The target was the CheY-like response regulator receiver protein from Sphaerotilaceae.

Target sequence: MSTARRQVLYIEDEPLNAELMQALFEQRPHLDLVIAVDGAQAFALGPTIRPVLLLVDLRLPDCLGSELLPLLRLRFGWRQVPAVAVTAEHGFGGGSGAFVEVWHKPLDLDHVLQRLDEWLPPD

Starting nanobody (VHH), numbered sequentially along the chain: QVQLVESGGGLVQPGRSLRLSCAASGYTISGLIAAWYRQAPGKQRELVASIDSDDITDYADSVKGRFTISRDNGKNTVYLQMNSLKPEDTAVYYCNVPRIRYWGQGTQVTVSS

The two are predicted to dock like this:
Amino acid sequence: MSTARRQVLYIEDEPLNAELMQALFEQRPHLDLVIAVDGAQAFALGPTIRPVLLLVDLRLPDCLGSELLPLLRLRFGWRQVPAVAVTAEHGFGGGSGAFVEVWHKPLDLDHVLQRLDEWLPPD
Amino acid sequence: QVQLVESGGGLVQPGRSLRLSCAASGYTISGLIAAWYRQAPGKQRELVASIDSDDITDYADSVKGRFTISRDNGKNTVYLQMNSLKPEDTAVYYCNVPRIRYWGQGTQVTVSS
């Protein structure tokens, strides 16, 4: 029986934010966090992963995350994969429904874990 | 000053072709991710086609087989070849390079008999 963990793609260029999210995911061993540092790396990783959730930082060094998301969805067939916008910007209104939720920095860690447990419970 | 200027739109009959151009000035777009979007009256802007840094292309289902995105590195320009046009292709077409944070004014395509 396959024991492959369900993958979550996190697109984030700041190493400290990436380390924080990795620490949270260590508390949920059924989930595999895959990190891309920008849009270009997300495209490079896409053929080798099948994520069940996308966490997208809106400000990336090579693009806006909100403009990146539809391109990734078209390229890899991820239209049905839920996406969360992660942002320091408090005026962001959800990108016309492209994102199921917005997580504002600094992250509420209990909220993040609660959402992971709700959306991606262990088997 | 960075600009993206779309051109090549017009009024055409169903079944005809048009070629749209997106010329960049003030910034080199060779090798960058580029995309074409369209917005019909009363609808949200939708992704039509994209080309990545390796020139791999993707298309919305509604245009697959009829439209082709391409680029010319020497002219700093991205193209959309639109064949077998249908009335439902009527829209303003915009190009977008995600590295560049601005949108142009677009070019109108009207398909009508």

Both the structures and the effects of each swap were inferred from computer predictions, not measured.

The first candidate, S50->E/N96->R, was predicted to weaken binding sharply relative to the starting design, which remained the baseline. Binder S50 in CDR2 had only grazed the target's L71 and L74, and binder N96 in CDR3 had grazed the target's E67. The candidate could not be placed reliably on the target, so its new contacts were unknown. A charged glutamate may have been a poor neighbour for the leucines, but the effects of the two swaps could not be separated.

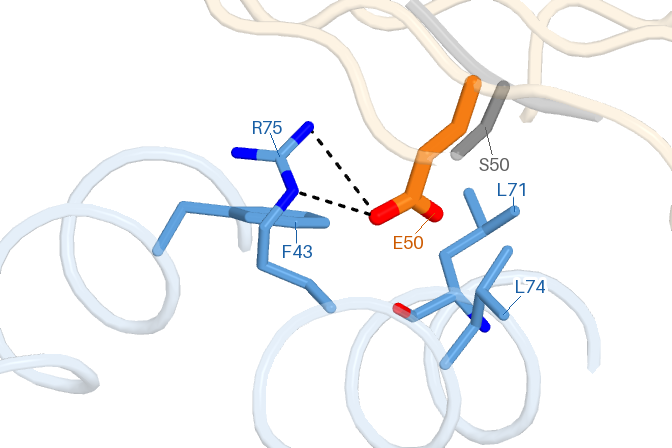
The S50->E swap beside target F43, L71, L74 and R75, with the old side chain in gray, the new one in orange and target residues in blue. These views use one predicted model apiece and draw its polar contacts as dashes; the text goes by what most predictions agree on, which may be fewer bonds.

I33->W, in CDR1, was predicted to diminish binding and was dropped. The binder's isoleucine had rested against F43, an aromatic residue on a target helix, whereas the tryptophan version gave no dependable model of the complex. Both side chains are hydrophobic, so the likelier problem was fitting a broad, rigid indole into the isoleucine's space.

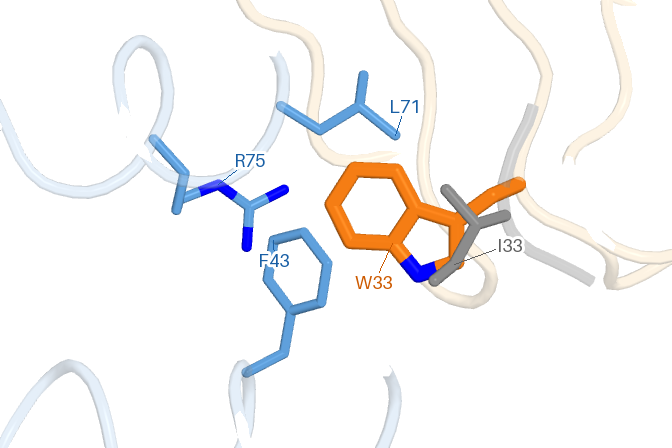
The I33->W swap with target F43, L71 and R75.

With D52->E, in CDR2, binding was predicted to weaken greatly, and the baseline stood. Binder D52 had lain against the target's R75 and formed a salt bridge with it. Glutamate kept the negative charge and added just one methylene group, yet the binding orientation became uncertain. This suggested that the reach and angle of the carboxylate mattered here, and that charge alone was not enough.

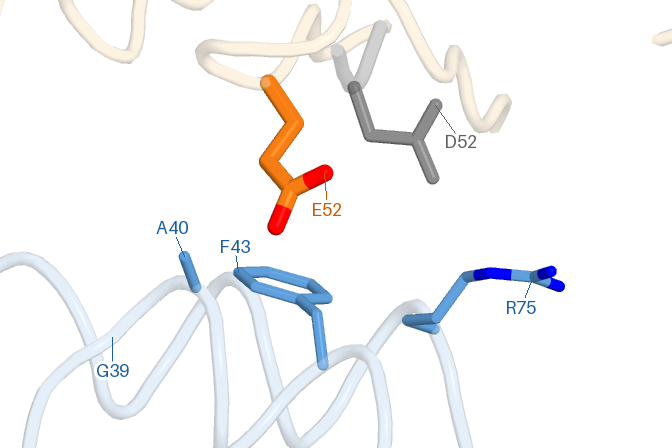
The D52->E swap with target G39, A40, F43 and R75.

D58->Q/R101->D was predicted to diminish binding severely and was set aside. Binder D58 in CDR2 had contacted the target's L74 and made its own salt bridge to R75. Binder R101 in CDR3 had leaned on the target's L64, close to the like charge of target R59. Reversing the charge at 101 could in principle have eased that repulsion, while glutamine at 58 gave up an ion pair. No trustworthy complex emerged to show what either new residue did.

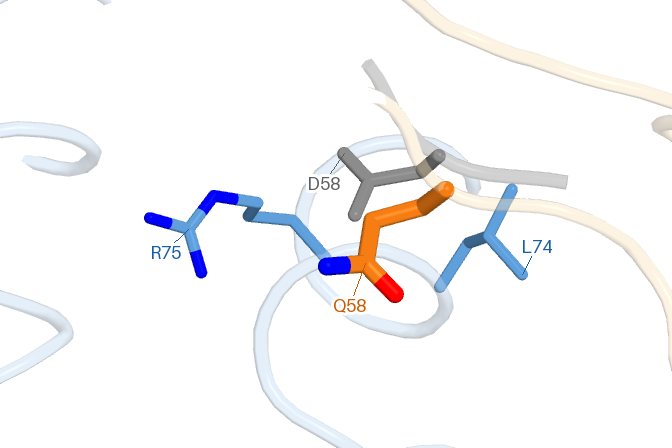
The D58->Q swap with target L74 and R75.

The CDR2 candidate S50->P/T57->I was predicted to weaken binding by a wide margin and was not kept. Neither original residue had made much contact: binder S50 brushed the target's L71 and L74, and binder T57 brushed its R75. Those faint contacts did not explain the loss, and the new interface could not be modelled with confidence. Proline restricts the backbone and lacks an amide hydrogen, so it may have distorted the strand leading into the loop.

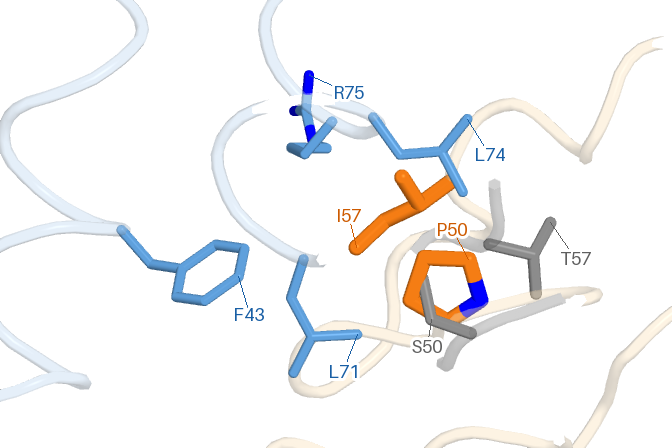
The S50->P/T57->I swaps with target F43, L71, L74 and R75.

Next came D58->E/R101->V, which was predicted to diminish binding greatly, leaving the baseline unchanged. It lengthened the binder acid that had paired with the target's R75 and put a short, branched side chain where arginine had reached the target's L64. Again no reliable arrangement was found. Keeping the negative charge at 58 was not sufficient in this pairing, although the damage could equally have come from position 101.

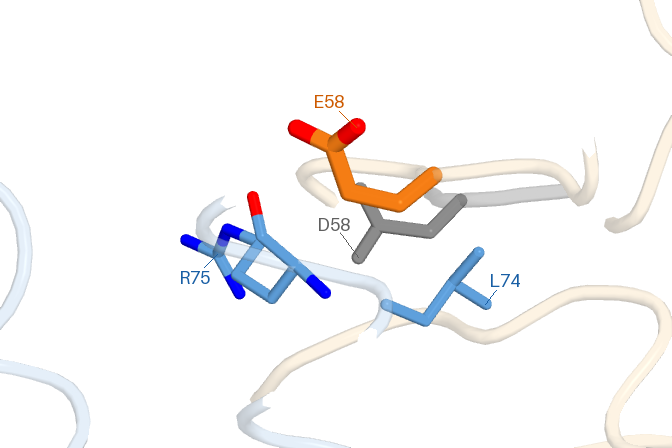
The D58->E swap with target L74 and R75.

Y59->D, in CDR2, was predicted to strengthen binding substantially and became the baseline. The binder's tyrosine had only skimmed the target's L74, and the aspartate did the same, so direct contacts did not account for the gain. The visible difference lay elsewhere, as binder D52 now also rested against the target's F43. Replacing a large aromatic ring with a small acid may have let CDR2 settle differently on the target.

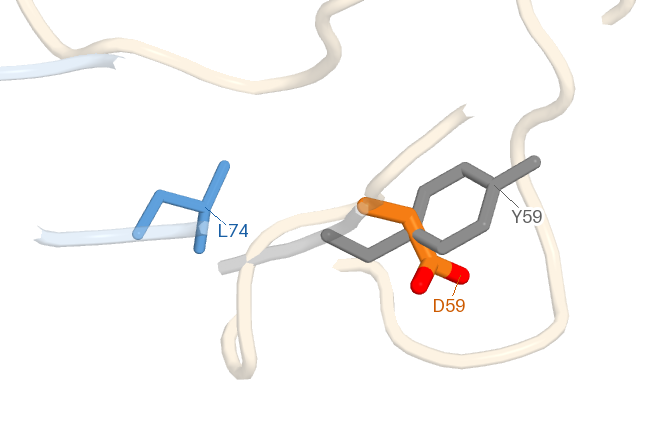
The Y59->D swap with target L74.

Against that baseline, A35->L/D58->V was predicted to weaken binding severely and was discarded. Binder A35 in CDR1 had been just within reach of the target's L71, while binder D58 had contacted L74 and paired with R75 on the target. The candidate had no well-defined placement. Leucine may have crowded a spot suited to a small residue, or the branched valine may have fitted poorly in place of the acid.

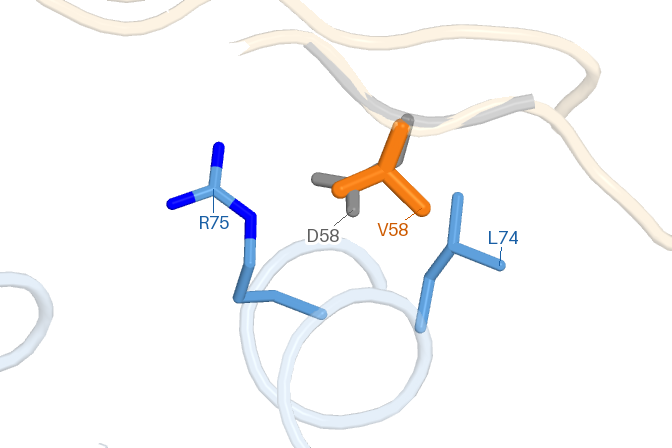
The D58->V swap with target L74 and R75, the candidate overlaid on the earlier design's pose.

For D52->N/S53->A, binding was predicted to diminish sharply, and neither swap was retained. Binder D52 had touched the target's F43 and formed a salt bridge with R75, and binder S53 had grazed the target's A40. Neither replacement held a consistent contact. Nearby, binder I56 lost both its backbone hydrogen bond to the target's R75 and its packing against that residue, which suggested that this stretch of CDR2 held the arginine as a unit.

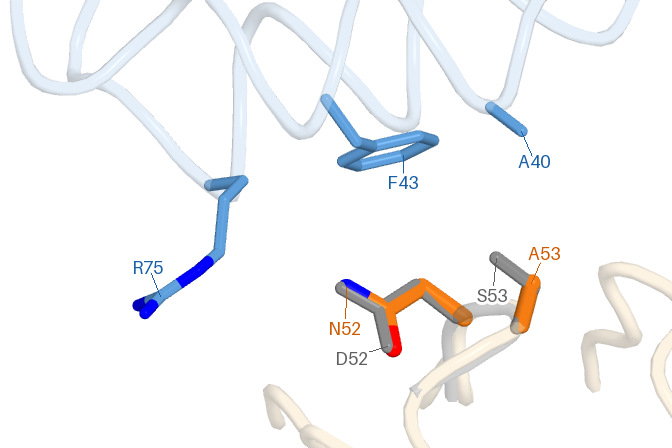
The D52->N/S53->A swaps with target A40, F43 and R75.

I33->V/S50->R was predicted to weaken binding greatly, so the baseline held. Binder I33 had sat against the target's G39 and F43, with binder S50 at the edge of the target's L71 and L74. The new complex was too uncertain to read. Valine may have fallen short of F43, and arginine would have brought bulk and positive charge close to the target's leucines and R75, but neither explanation was tested alone.

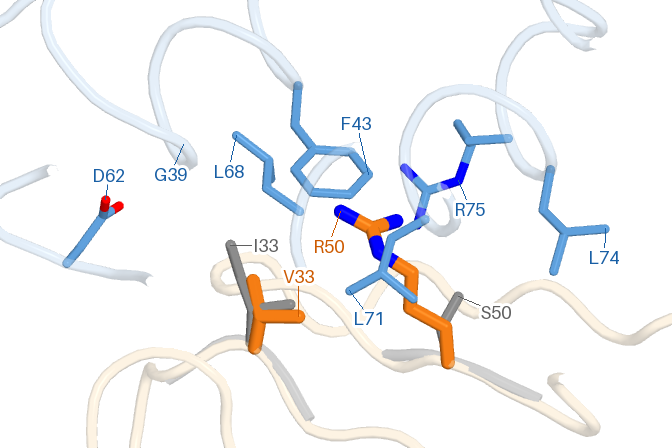
The I33->V/S50->R swaps with target G39, F43, D62, L68, L71, L74 and R75, the candidate overlaid on the earlier design's pose.

On its own, D52->N was predicted to diminish binding steeply and was rejected. The salt bridge to the target's R75 disappeared, contact with its F43 became marginal, and binder I56 again lost its backbone hydrogen bond to R75. Asparagine is close to aspartate in size and shape but neutral, so the result pointed to the charge. Taken with the glutamate candidate, it implied that position 52 needed a side chain that was both short and acidic.

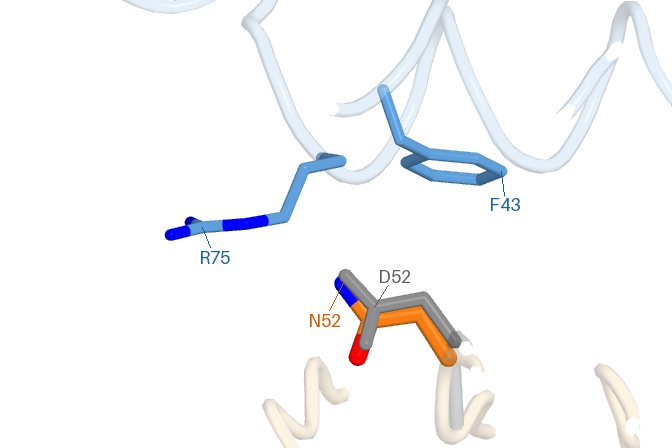
The D52->N swap with target F43 and R75.

D58->A/P98->L was predicted to boost binding, and both swaps joined Y59->D in the baseline. Binder A58 stayed against the target's L74 but gave up the aspartate's packing and salt bridge with R75. In CDR3, binder P98 had contacted the target's C63 and E67 and shared a backbone hydrogen bond with L64; leucine kept only the C63 contact. Binder R99 traded its hydrogen bond to the backbone of target P61 for a backbone-to-backbone bond with target D62. The hydrogen bonds from binder I56 to target R75 and from binder N96 to target E67 were also lost.

These changes did not readily explain an improvement. Removing the proline may have let CDR3 lie more comfortably along the target loop, though neither swap could be credited separately. The salt bridge from position 58 was evidently dispensable in this combination.

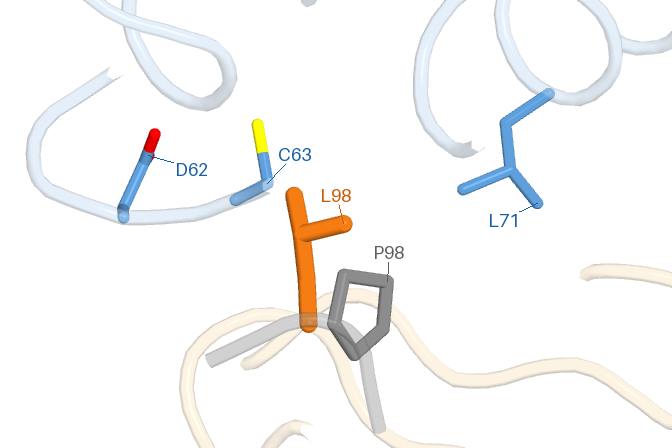
The P98->L swap with target D62, C63 and L71, the old binder overlaid on the new pose.

I33->L/D59->E was predicted to weaken binding and was not carried forward. Binder L33 reached the target's G39 as well as F43, where isoleucine in this baseline had rested only on F43, and binder E59 skimmed the target's L74 as the aspartate had. Binder A58 and L98 also picked up contacts with the target's R75 and L71, respectively. The added packing left the loss unexplained, showing that more contact did not necessarily mean stronger predicted binding.

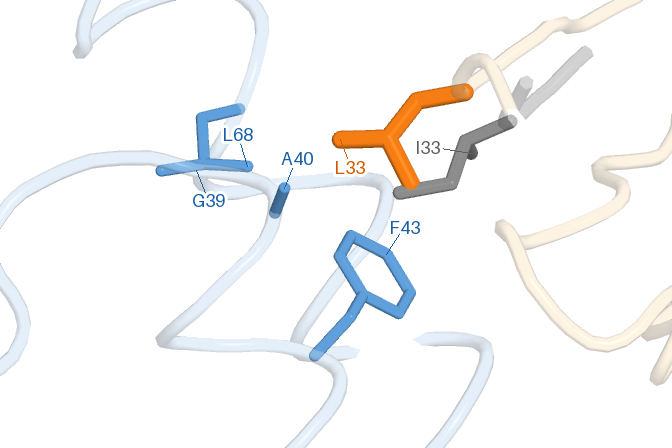
The I33->L swap with target G39, A40, F43 and L68.

The single swap R101->G was predicted to diminish binding, and the baseline kept its arginine. By this stage binder R101 lay against the target's C63 and hydrogen-bonded to its backbone, whereas glycine made no lasting contact. The loss of those interactions was a plausible cause, perhaps compounded by the flexibility that glycine adds to a loop.

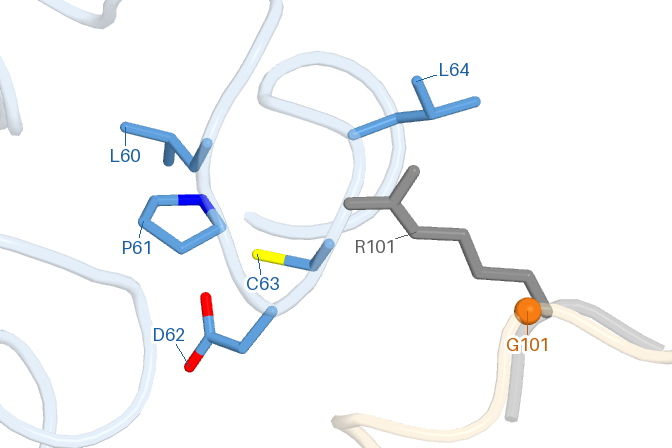
The R101->G swap with target L60, P61, D62, C63 and L64.

With S50->V/R101->N, binding was predicted to strengthen, and the pair entered the baseline. Where serine had only brushed the target's L71 and L74, binder V50 nestled against both and against R75. Binder N101, like the glycine before it, lost the contacts with target C63 and formed no steady replacements. A compact hydrophobic side chain plausibly suited the leucine patch better than the glutamate, proline or arginine tried at 50. The new contacts were all the valine's, but without separate candidates the gain belonged to the pair.

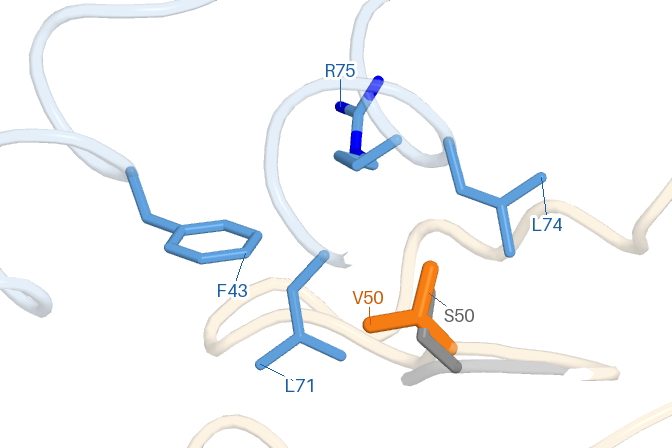
The S50->V swap with target F43, L71, L74 and R75.

I56->Y/D59->E was predicted to leave binding about the same and was not adopted. Binder Y56 lay against the target's R75 as isoleucine had, and position 59 still only grazed the target's L74. A salt bridge between binder framework residue D61 and the target's R79 was lost. Either that bridge contributed little or the swaps made up for it.

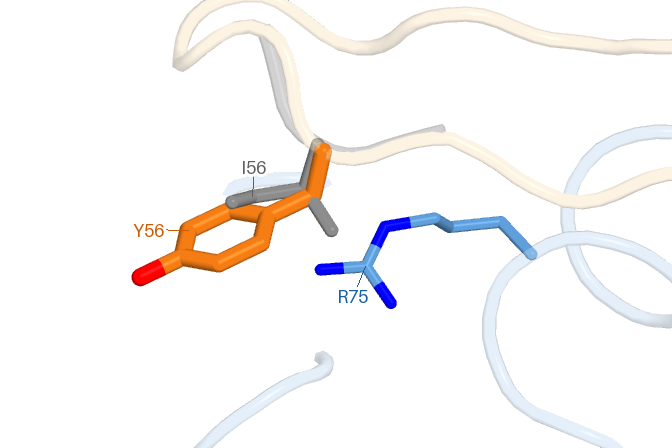
The I56->Y swap with target R75.

The best design overall carried S50->V/D58->A/Y59->D/P98->L/R101->N. Together these swaps were predicted to strengthen binding greatly over the starting nanobody, and the interface was modelled with confidence.

Final sequence: QVQLVESGGGLVQPGRSLRLSCAASGYTISGLIAAWYRQAPGKQRELVAVIDSDDITADADSVKGRFTISRDNGKNTVYLQMNSLKPEDTAVYYCNVLRINYWGQGTQVTVSS

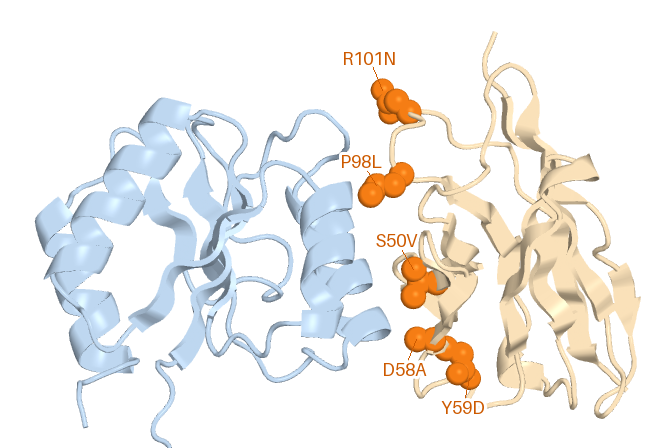
The whole final complex, with the target in pale blue, the binder in pale orange and the side chains that differ from the start as orange spheres.

The predictions favored a binder that covered the target's helical patch of F43, P70, L71 and L74 with moderately sized hydrophobic side chains and met its R75 with a short acid. Aspartate at binder position 52 was the clearest requirement, since both lengthening and neutralising it were predicted to weaken binding greatly. Around it, binder I33 covered target F43, framework L47 covered target P70, L71 and L74, and binder V50 sat against the leucines and R75. Binder position 56 supplied further packing on R75, apparently with either isoleucine or tyrosine. Alanine sufficed at 58, and aspartate was strongly preferred to tyrosine at 59 despite making little contact. Along the target's D62 and C63 loop, the favored design used leucine packing at binder position 98 and a backbone hydrogen bond from binder R99.

The predictions argued against glutamate or asparagine at binder position 52, tryptophan at 33 and glycine at 101. Charged residues or proline at 50, valine or leucine at 33, and glutamine, glutamate or valine at 58 also fared poorly, but they were only tried alongside other swaps, so the case for avoiding them was less certain.